Lecture notes: how a designed helical minibinder meets a DUF2470 domain

The target was the DUF2470 domain-containing protein from Prochlorococcus, possibly one domain of it. The binder was a 90-residue minibinder.

Target sequence: MKEEELNSEVCDRICKHMNEDHQDAINQYALHYGKITEFKNVIMKTLNSEYLELETDKELIQINFDHTLKDSEDAHKTLIHMLKTISKQC

Starting binder sequence: MEKYKKGLKRLSSKIMNGEKVDKKEIIRFLKRFLKSVTDKSKLAKKIRRMIRILISKLSKKNLDEKKIKDITLYGIDSIIYYINKYLKNQ

The predicted pose of the binder on its target:
């Protein structure tokens, strides 16, 4: 594919993919956007067209996207862009 | 470190622009980078560990081009995050 519409099934697959394959990225999102950097674990709990949620052992972190996600391709590109932005500010 | 950071950024840009990926060239570049990181600091050790993990993921069988791009894009920016922290501590 190409792109898939962001229904709940697709969003759950993206979260699973991120949790399984990109734990370092998730950790870095939590370090950057979270209020408590002293956590032991983190997962991507939720993703939809407007925001994602990370759950650490200390807090729940909501990160709003800078636009409404159009499809799965846009979601992946946006997640990579967020990581690039974080690394630039580091 | 700066030389290899620039190489990672060029590779990320090529992938984002839709250019063809060569897994063997990516692994060759990463192995050269790994060899160059000899410092004993905690950040250098983290960077080496992340490079090794990225090489390991890319060395798996049955990776299609989409998966190679996914692994490489997230891996690059996850590593650049720690490269930037390392360079700030110099």
């Amino acid at each position: 594919m190409k792109e898939e519409e962001l229904n709940s099934e697709v969003c759950d697959r993206i979260c699973k993919h991120m949790n399984e394959d990109h734990q370092d990225a998730i950790n870095q999102y939590a370090l950057h956007y979270g209020k408590i950097t002293e956590f032991k674990n983190v997962i991507m709990k939720t993703l939809n067209s407007e925001y994602l949620e990370l759950e650490t052992d200390k807090e729940l972190i909501q990160i709003n996207f800078d636009h409404t996600l159009k499809d799965s391709e846009d979601a992946h590109k946006t997640l990579i862009h967020m990581l690039k932005t974080i690394s630039k500010q580091c | 470190m700066e030389k290899y950071k620039k190489g990672l950024k060029r590779l990320s840009s090529k992938i984002m622009n839709g250019e063809k990926v060569d897994k063997k060239e990516i692994i060759r570049f990463l192995k050269r980078f790994l060899k160059s990181v000899t410092d004993k600091s905690k950040l250098a050790k983290k960077i080496r560990r992340m490079i090794r993990i990225l090489i390991s993921k890319l060395s798996k069988k049955n990776l299609d081009e989409k998966k190679i791009k996914d692994i490489t894009l997230y891996g690059i920016d996850s590593i650049i995050y720690y490269i930037n922290k390392y360079l700030k501590n110099q």

The site lay mostly on helical parts of the target. It mixed greasy residues (M18, I80, L83, I86) with charged ones (D21, D24, K84) and polar ones (H22, Q28, S87), and it reached the chain end at C90. The starting binder met it mainly with helix 4. There K67 formed a salt bridge with target D21, D70 hydrogen-bonded to H17 and H22, L73 and Y74 covered a greasy patch around I80, D77 paired with K84, and Y81 lay against Q28, I86, S87 and C90. Helix 3 added M50 against D24 and K57 at the backbone of D21, while S12 in helix 1 hydrogen-bonded to K84.

Every structure and every verdict on binding here was computed; nothing was measured. Each round below was compared with the running best, which was at first the starting design.

Round 1. K46R changed a lysine in helix 3 of the binder. The K46R variant, set against the running best, was predicted to be a far weaker binder of the target, so the starting design was kept. K46 had made only slight contact with target D24, and R46 made no lasting contact at all. Elsewhere, binder M16 came to rest against I80. Both side chains are positively charged, so charge alone cannot account for the result, and the contacts do not explain so large a drop.

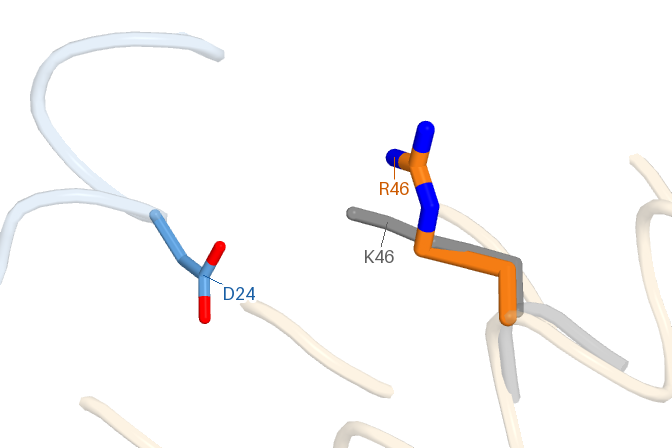
Close-up of K46R beside target residue D24, with the old side chain in gray, the new one in orange and the target's residues in blue. The close-ups each come from a single predicted structure, whose polar contacts are dashed; the discussion ignores those that don't recur across predictions.

Round 2. D70A changed an aspartate in helix 4. It was evaluated for its effect on binding to the target, and the computed call was strongly unfavorable; the starting design remained the running best. D70 had hydrogen-bonded to target H17 and H22. Alanine's short, nonpolar side chain cannot do that, which may be part of the reason. The variant gave no reliable predicted complex, so its own contacts could not be read.

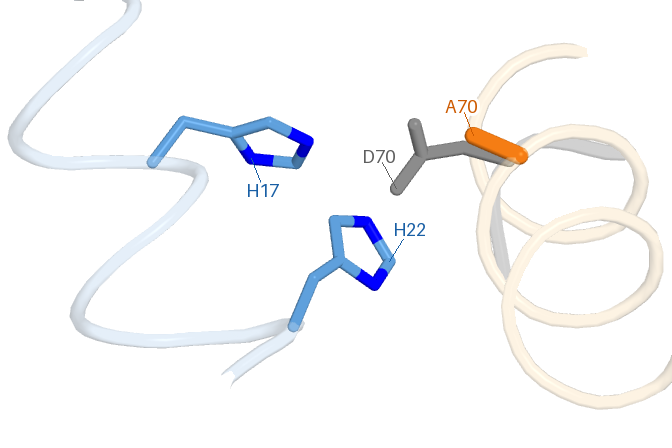
Close-up of D70A, laid onto the earlier design's pose, with target residues H17 and H22.

Round 3. K67L changed a lysine one helical turn before position 70 in helix 4. In the K67L variant, the predicted interaction with the target was greatly weakened, and the running best did not change. K67 had formed a salt bridge with target D21. Leucine carries no charge, so the loss of that pairing probably hurt. Here too the model settled on no trustworthy pose, and nothing can be said about where L67 went.

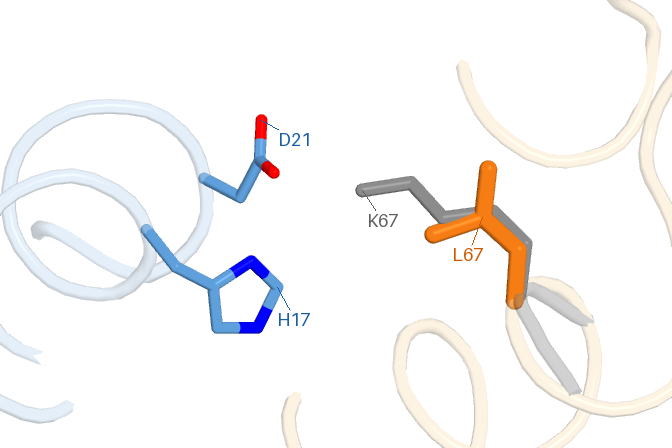
Close-up of K67L, laid onto the earlier design's pose, with target residues H17 and D21.

Round 4. D70F returned to position 70 with a large aromatic side chain. The D70F variant was predicted to bind the target more avidly than the running best, and it became the new running best. The hydrogen bonds to H17 and H22 disappeared, and F70 packed against H76 and I80 instead. Binder Y74 gained a hydrogen bond to H76 but left A25, and K57 packed against D21. On the debit side, K67 lost its salt bridge with D21, and K69 came near the like-charged K77. The new aromatic contact may have more than repaid these losses.

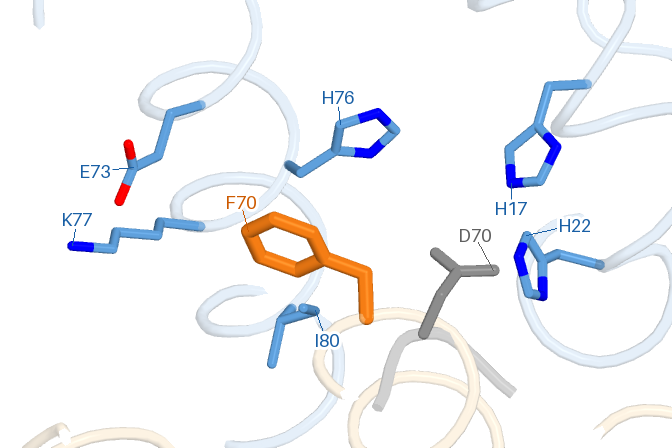
Close-up of D70F with target residues H17, H22, E73, H76, K77 and I80.

Round 5. D77Y was made on the D70F design, two turns further along helix 4. The D77Y variant, set against the running best, was predicted to be a stronger binder of the target, and it replaced the running best. D77 had packed against L83 and K84 and formed a salt bridge with K84. Y77 gave up the salt bridge but kept both packing contacts and added I80. Binder I80 also reached target S87, while S12 lost its hydrogen bond to K84. The likely benefit was tyrosine's larger, greasier surface against I80 and L83.

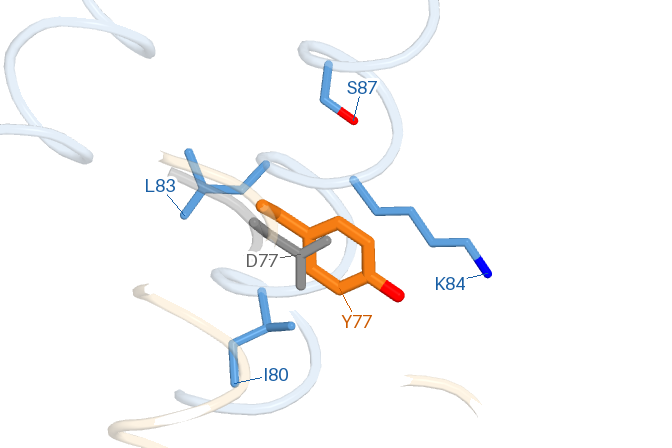
Close-up of D77Y with target residues I80, L83, K84 and S87.

Round 6. Y74K changed a tyrosine in the middle of helix 4. It was evaluated for its effect on binding to the target, and the predicted call was strongly unfavorable, so the design carrying F70 and Y77 was retained. Y74 had packed against M18, H22, H76, L79, I80 and L83, with a hydrogen bond to H76. In the variant the binder took up a different pose, in which K74 packed against L31 and hydrogen-bonded to H32. A charged, flexible lysine is probably a poor substitute for an aromatic ring in so greasy a patch.

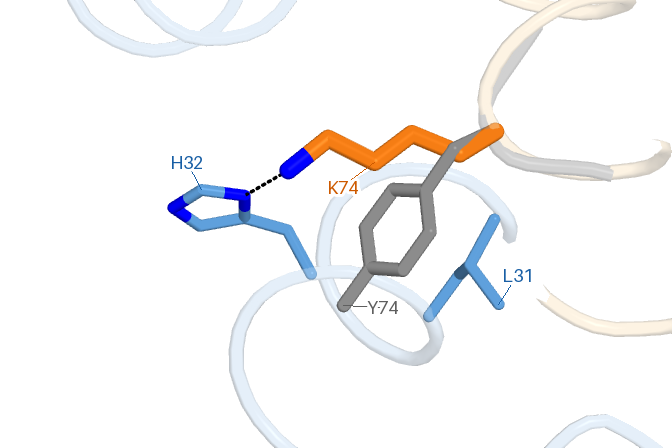
Close-up of Y74K, with the old binder laid onto the new pose, showing target residues L31 and H32.

Round 7. Y74W kept an aromatic side chain at the same position. In the Y74W variant, the predicted interaction with the target was greatly weakened, and the running best stood. W74 still packed against M18, H22, L79, I80 and L83, and it touched A25 as well. It lost both the packing and the hydrogen bond to H76, and F70 moved from H76 to M1. Most of the greasy contact survived, so the loss of H76 or tryptophan's greater bulk may be to blame; the contacts cannot separate the two.

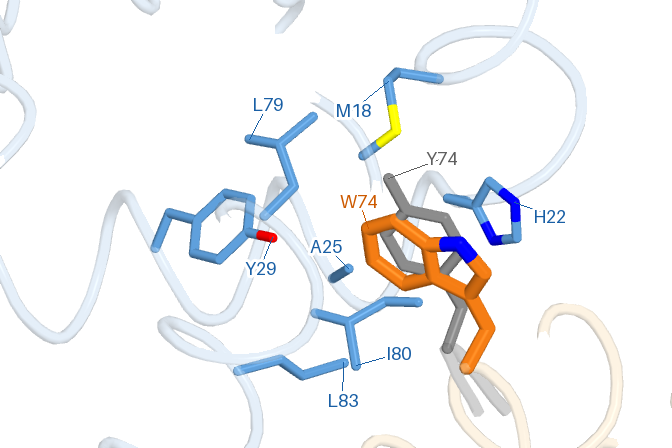
Close-up of Y74W with target residues M18, H22, A25, Y29, L79, I80 and L83.

Round 8. I71L exchanged one greasy side chain for another in helix 4. The I71L variant was predicted to bind the target about as well as the running best, which was kept. Both I71 and L71 only grazed target H22. Elsewhere K66 lost its salt bridge with E3, and F70 its packing against K77. With such similar side chains at a lightly used spot, little change is unsurprising.

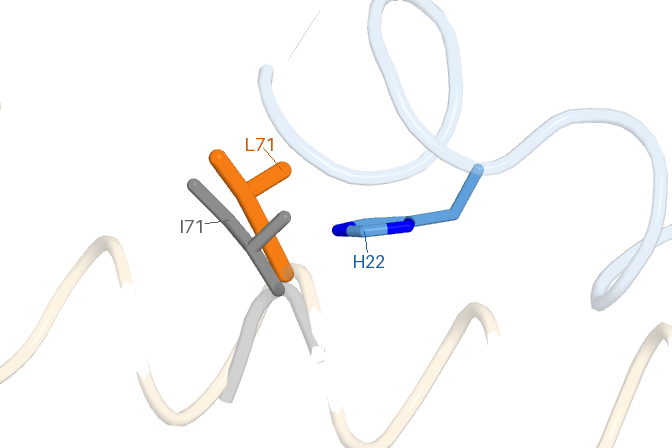
Close-up of I71L with target residue H22.

Round 9. Y81D replaced a tyrosine near the end of helix 4. The Y81D variant, set against the running best, was predicted to be a weaker binder of the target, and it was not carried forward. Y81 had packed against Q28, I86, S87 and C90. D81 kept S87 and hydrogen-bonded to Q28, but it no longer touched I86 or C90, and K85 also left C90. S78 and Y82 gained contacts with Q28. The small, charged aspartate probably could not replace the tyrosine's broad packing.

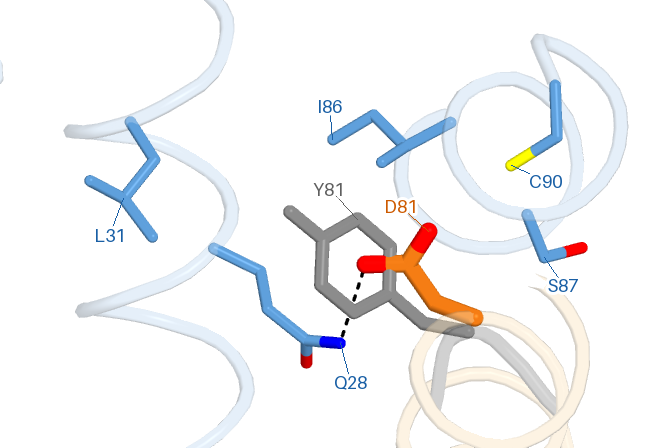
Close-up of Y81D with target residues Q28, L31, I86, S87 and C90.

Round 10. Y82H changed the neighboring tyrosine. It was evaluated for its effect on binding to the target, and the predicted call was neutral, leaving the running best in place. Y82 had only brushed N27 and Q28, whereas H82 hydrogen-bonded to D24. One new polar contact at the edge seems to have been worth little overall.

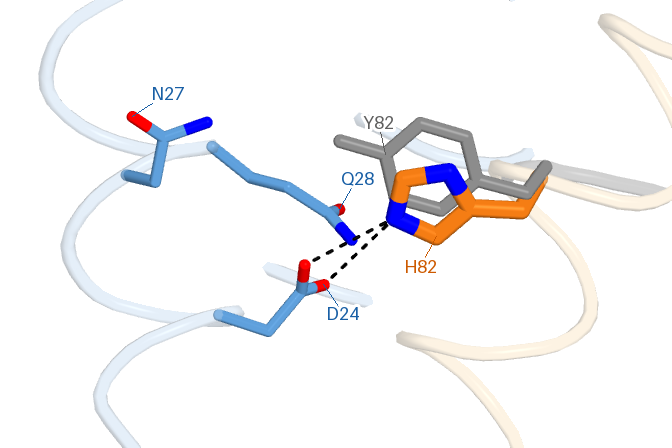
Close-up of Y82H with target residues D24, N27 and Q28.

Round 11. F70N placed a small polar side chain at position 70. In the F70N variant, the predicted interaction with the target was preserved, and the running best was kept. F70 had packed against H76, K77 and I80; N70 made only light contact with H76 and I80. The aromatic packing credited in round 4 therefore does not look essential, and the contacts do not show what made up for it.

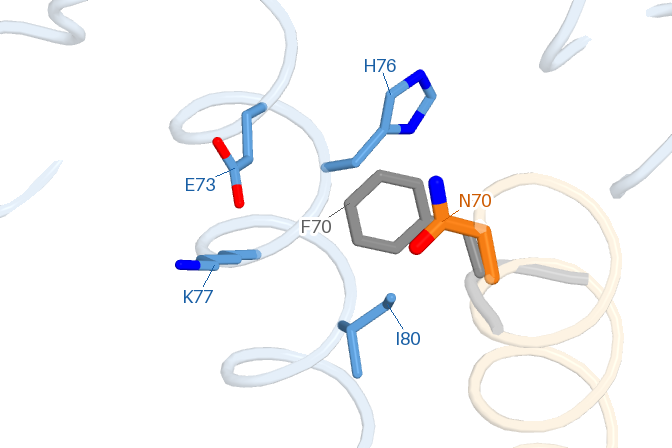
Close-up of F70N with target residues E73, H76, K77 and I80.

Round 12. I71D put a negative charge at position 71. The I71D variant was predicted to bind the target about as well as the running best, and no change was adopted. D71 hydrogen-bonded to H22, which I71 had barely reached, and K67 regained its salt bridge with D21. F70, however, lost its packing against K77. These small gains and losses may roughly have canceled.

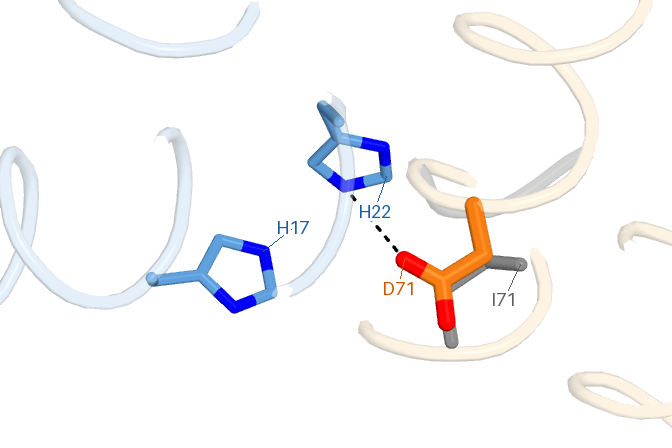
Close-up of I71D with target residues H17 and H22.

Round 13. S78R replaced a small serine in helix 4 with a long, charged arginine. The S78R variant, set against the running best, was predicted to be a far weaker binder of the target, so it was set aside. The backbone at S78 had hydrogen-bonded to Q28. The variant yielded no dependable complex, so its contacts are unknown. Arginine's bulk may simply not have fitted where the helix ran close to the target.

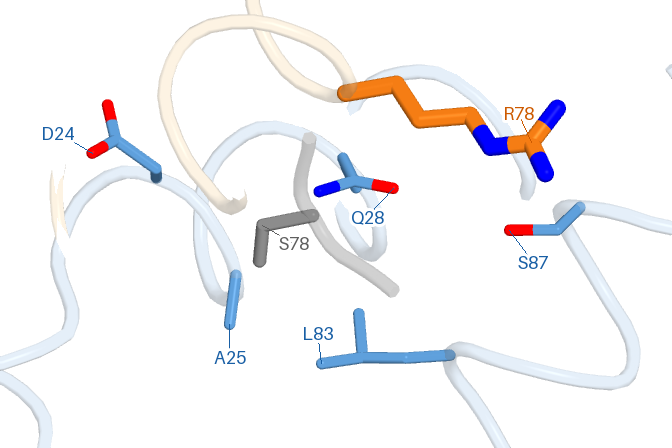
Close-up of S78R with target residues D24, A25, Q28, L83 and S87.

Round 14. K88H changed a lysine near the binder's C-terminus. It was evaluated for its effect on binding to the target, and the predicted call was neutral; the running best carried on. The K88 side chain had hydrogen-bonded to the backbone of C90, and H88 held no lasting contact. That hydrogen bond, at the margin of the interface, seems to have added little.

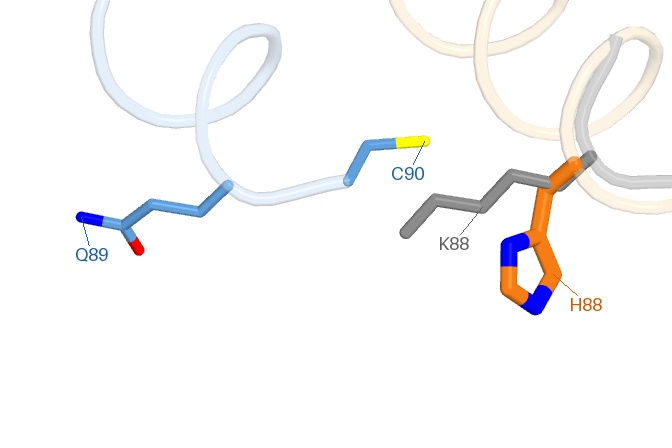
Close-up of K88H with target residues Q89 and C90.

Round 15. K66R exchanged one positive side chain for another at the start of helix 4. In the K66R variant, the predicted interaction with the target was preserved, and the running best was unchanged. K66 had packed against M1 and formed salt bridges with E3 and E73. R66 kept E3 and hydrogen-bonded to S72, while K69 took over the pairing with E73. F70 lost K77. Keeping the positive charge near E3 and E73 probably explains the tolerance.

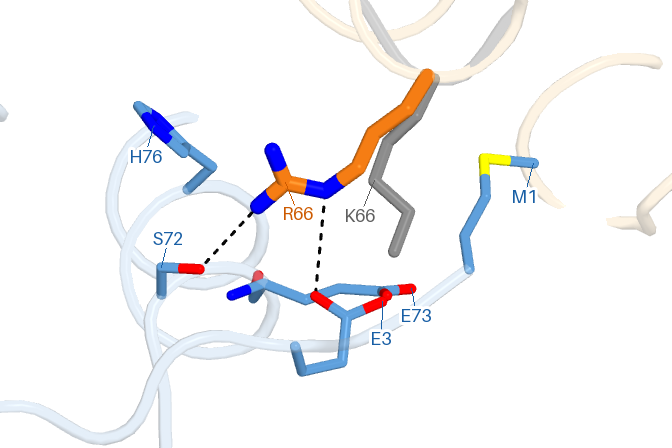
Close-up of K66R with target residues M1, E3, S72, E73 and H76.

Round 16. K85R made a similar exchange late in helix 4. The K85R variant was predicted to bind the target about as well as the running best, and it was not adopted. R85 still packed against C90 and added a hydrogen bond to the backbone of Q89. Meanwhile Y81 lost C90 and F70 lost K77. The gain and the losses may have offset each other.

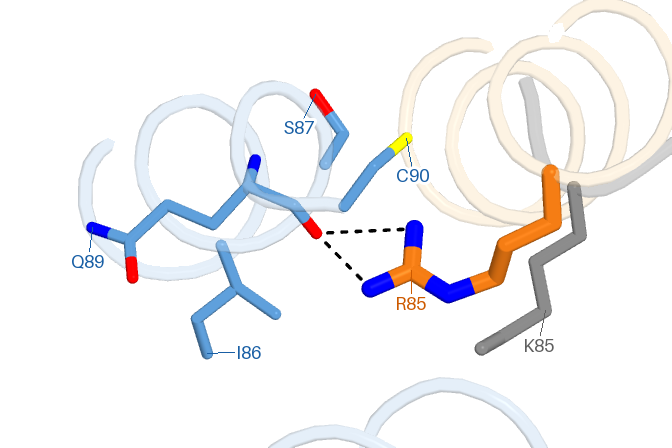
Close-up of K85R with target residues I86, S87, Q89 and C90.

The best design overall was the one from round 5, which carried D70F and D77Y together. It was predicted to bind far better than the starting design.

Final binder sequence: MEKYKKGLKRLSSKIMNGEKVDKKEIIRFLKRFLKSVTDKSKLAKKIRRMIRILISKLSKKNLDEKKIKFITLYGIYSIIYYINKYLKNQ

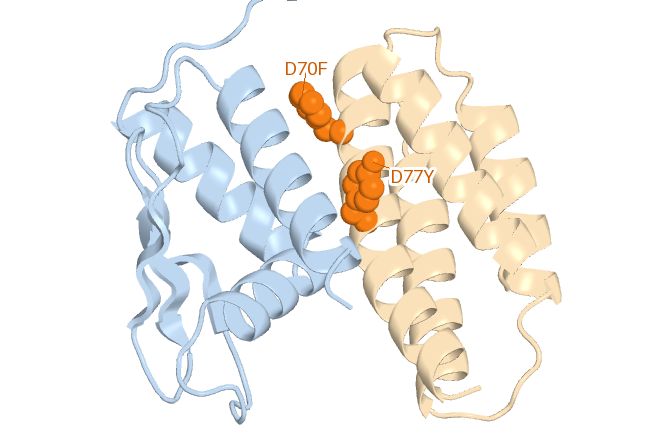
The whole final complex, with the target in pale blue, the binder in pale orange, and the side chains that differ from the start as orange spheres.

What this target wants from a binder, as far as these predictions go, is a helix with a well-fitted greasy and aromatic face. Position 74 carried the most contacts, and the predictions favor tyrosine there, since lysine and even tryptophan were far worse. Tyrosine was also favored at 81, against Q28, I86, S87 and C90, and at 77, against I80, L83 and K84, in each case over aspartate, the only alternative tried.

Position 70 is less clear. Phenylalanine improved on aspartate and asparagine matched phenylalanine, yet alanine, tried in the starting design, was far worse. The predictions favor avoiding alanine there, but they do not show that an aromatic is required.

Among the charged positions, lysine was favored at 67, near D21, over leucine. That test was made only in the starting design, and the salt bridge was later absent from better designs. Lysine was also favored at 46, near D24, for reasons the contacts do not reveal. At 66, near E3 and E73, either lysine or arginine served.

At 78, where the backbone met Q28, the predictions favor small serine and warn against bulky arginine. Positions 71, 82, 85 and 88 tolerated the changes tried, so they offer room for adjustment but little predicted gain so far.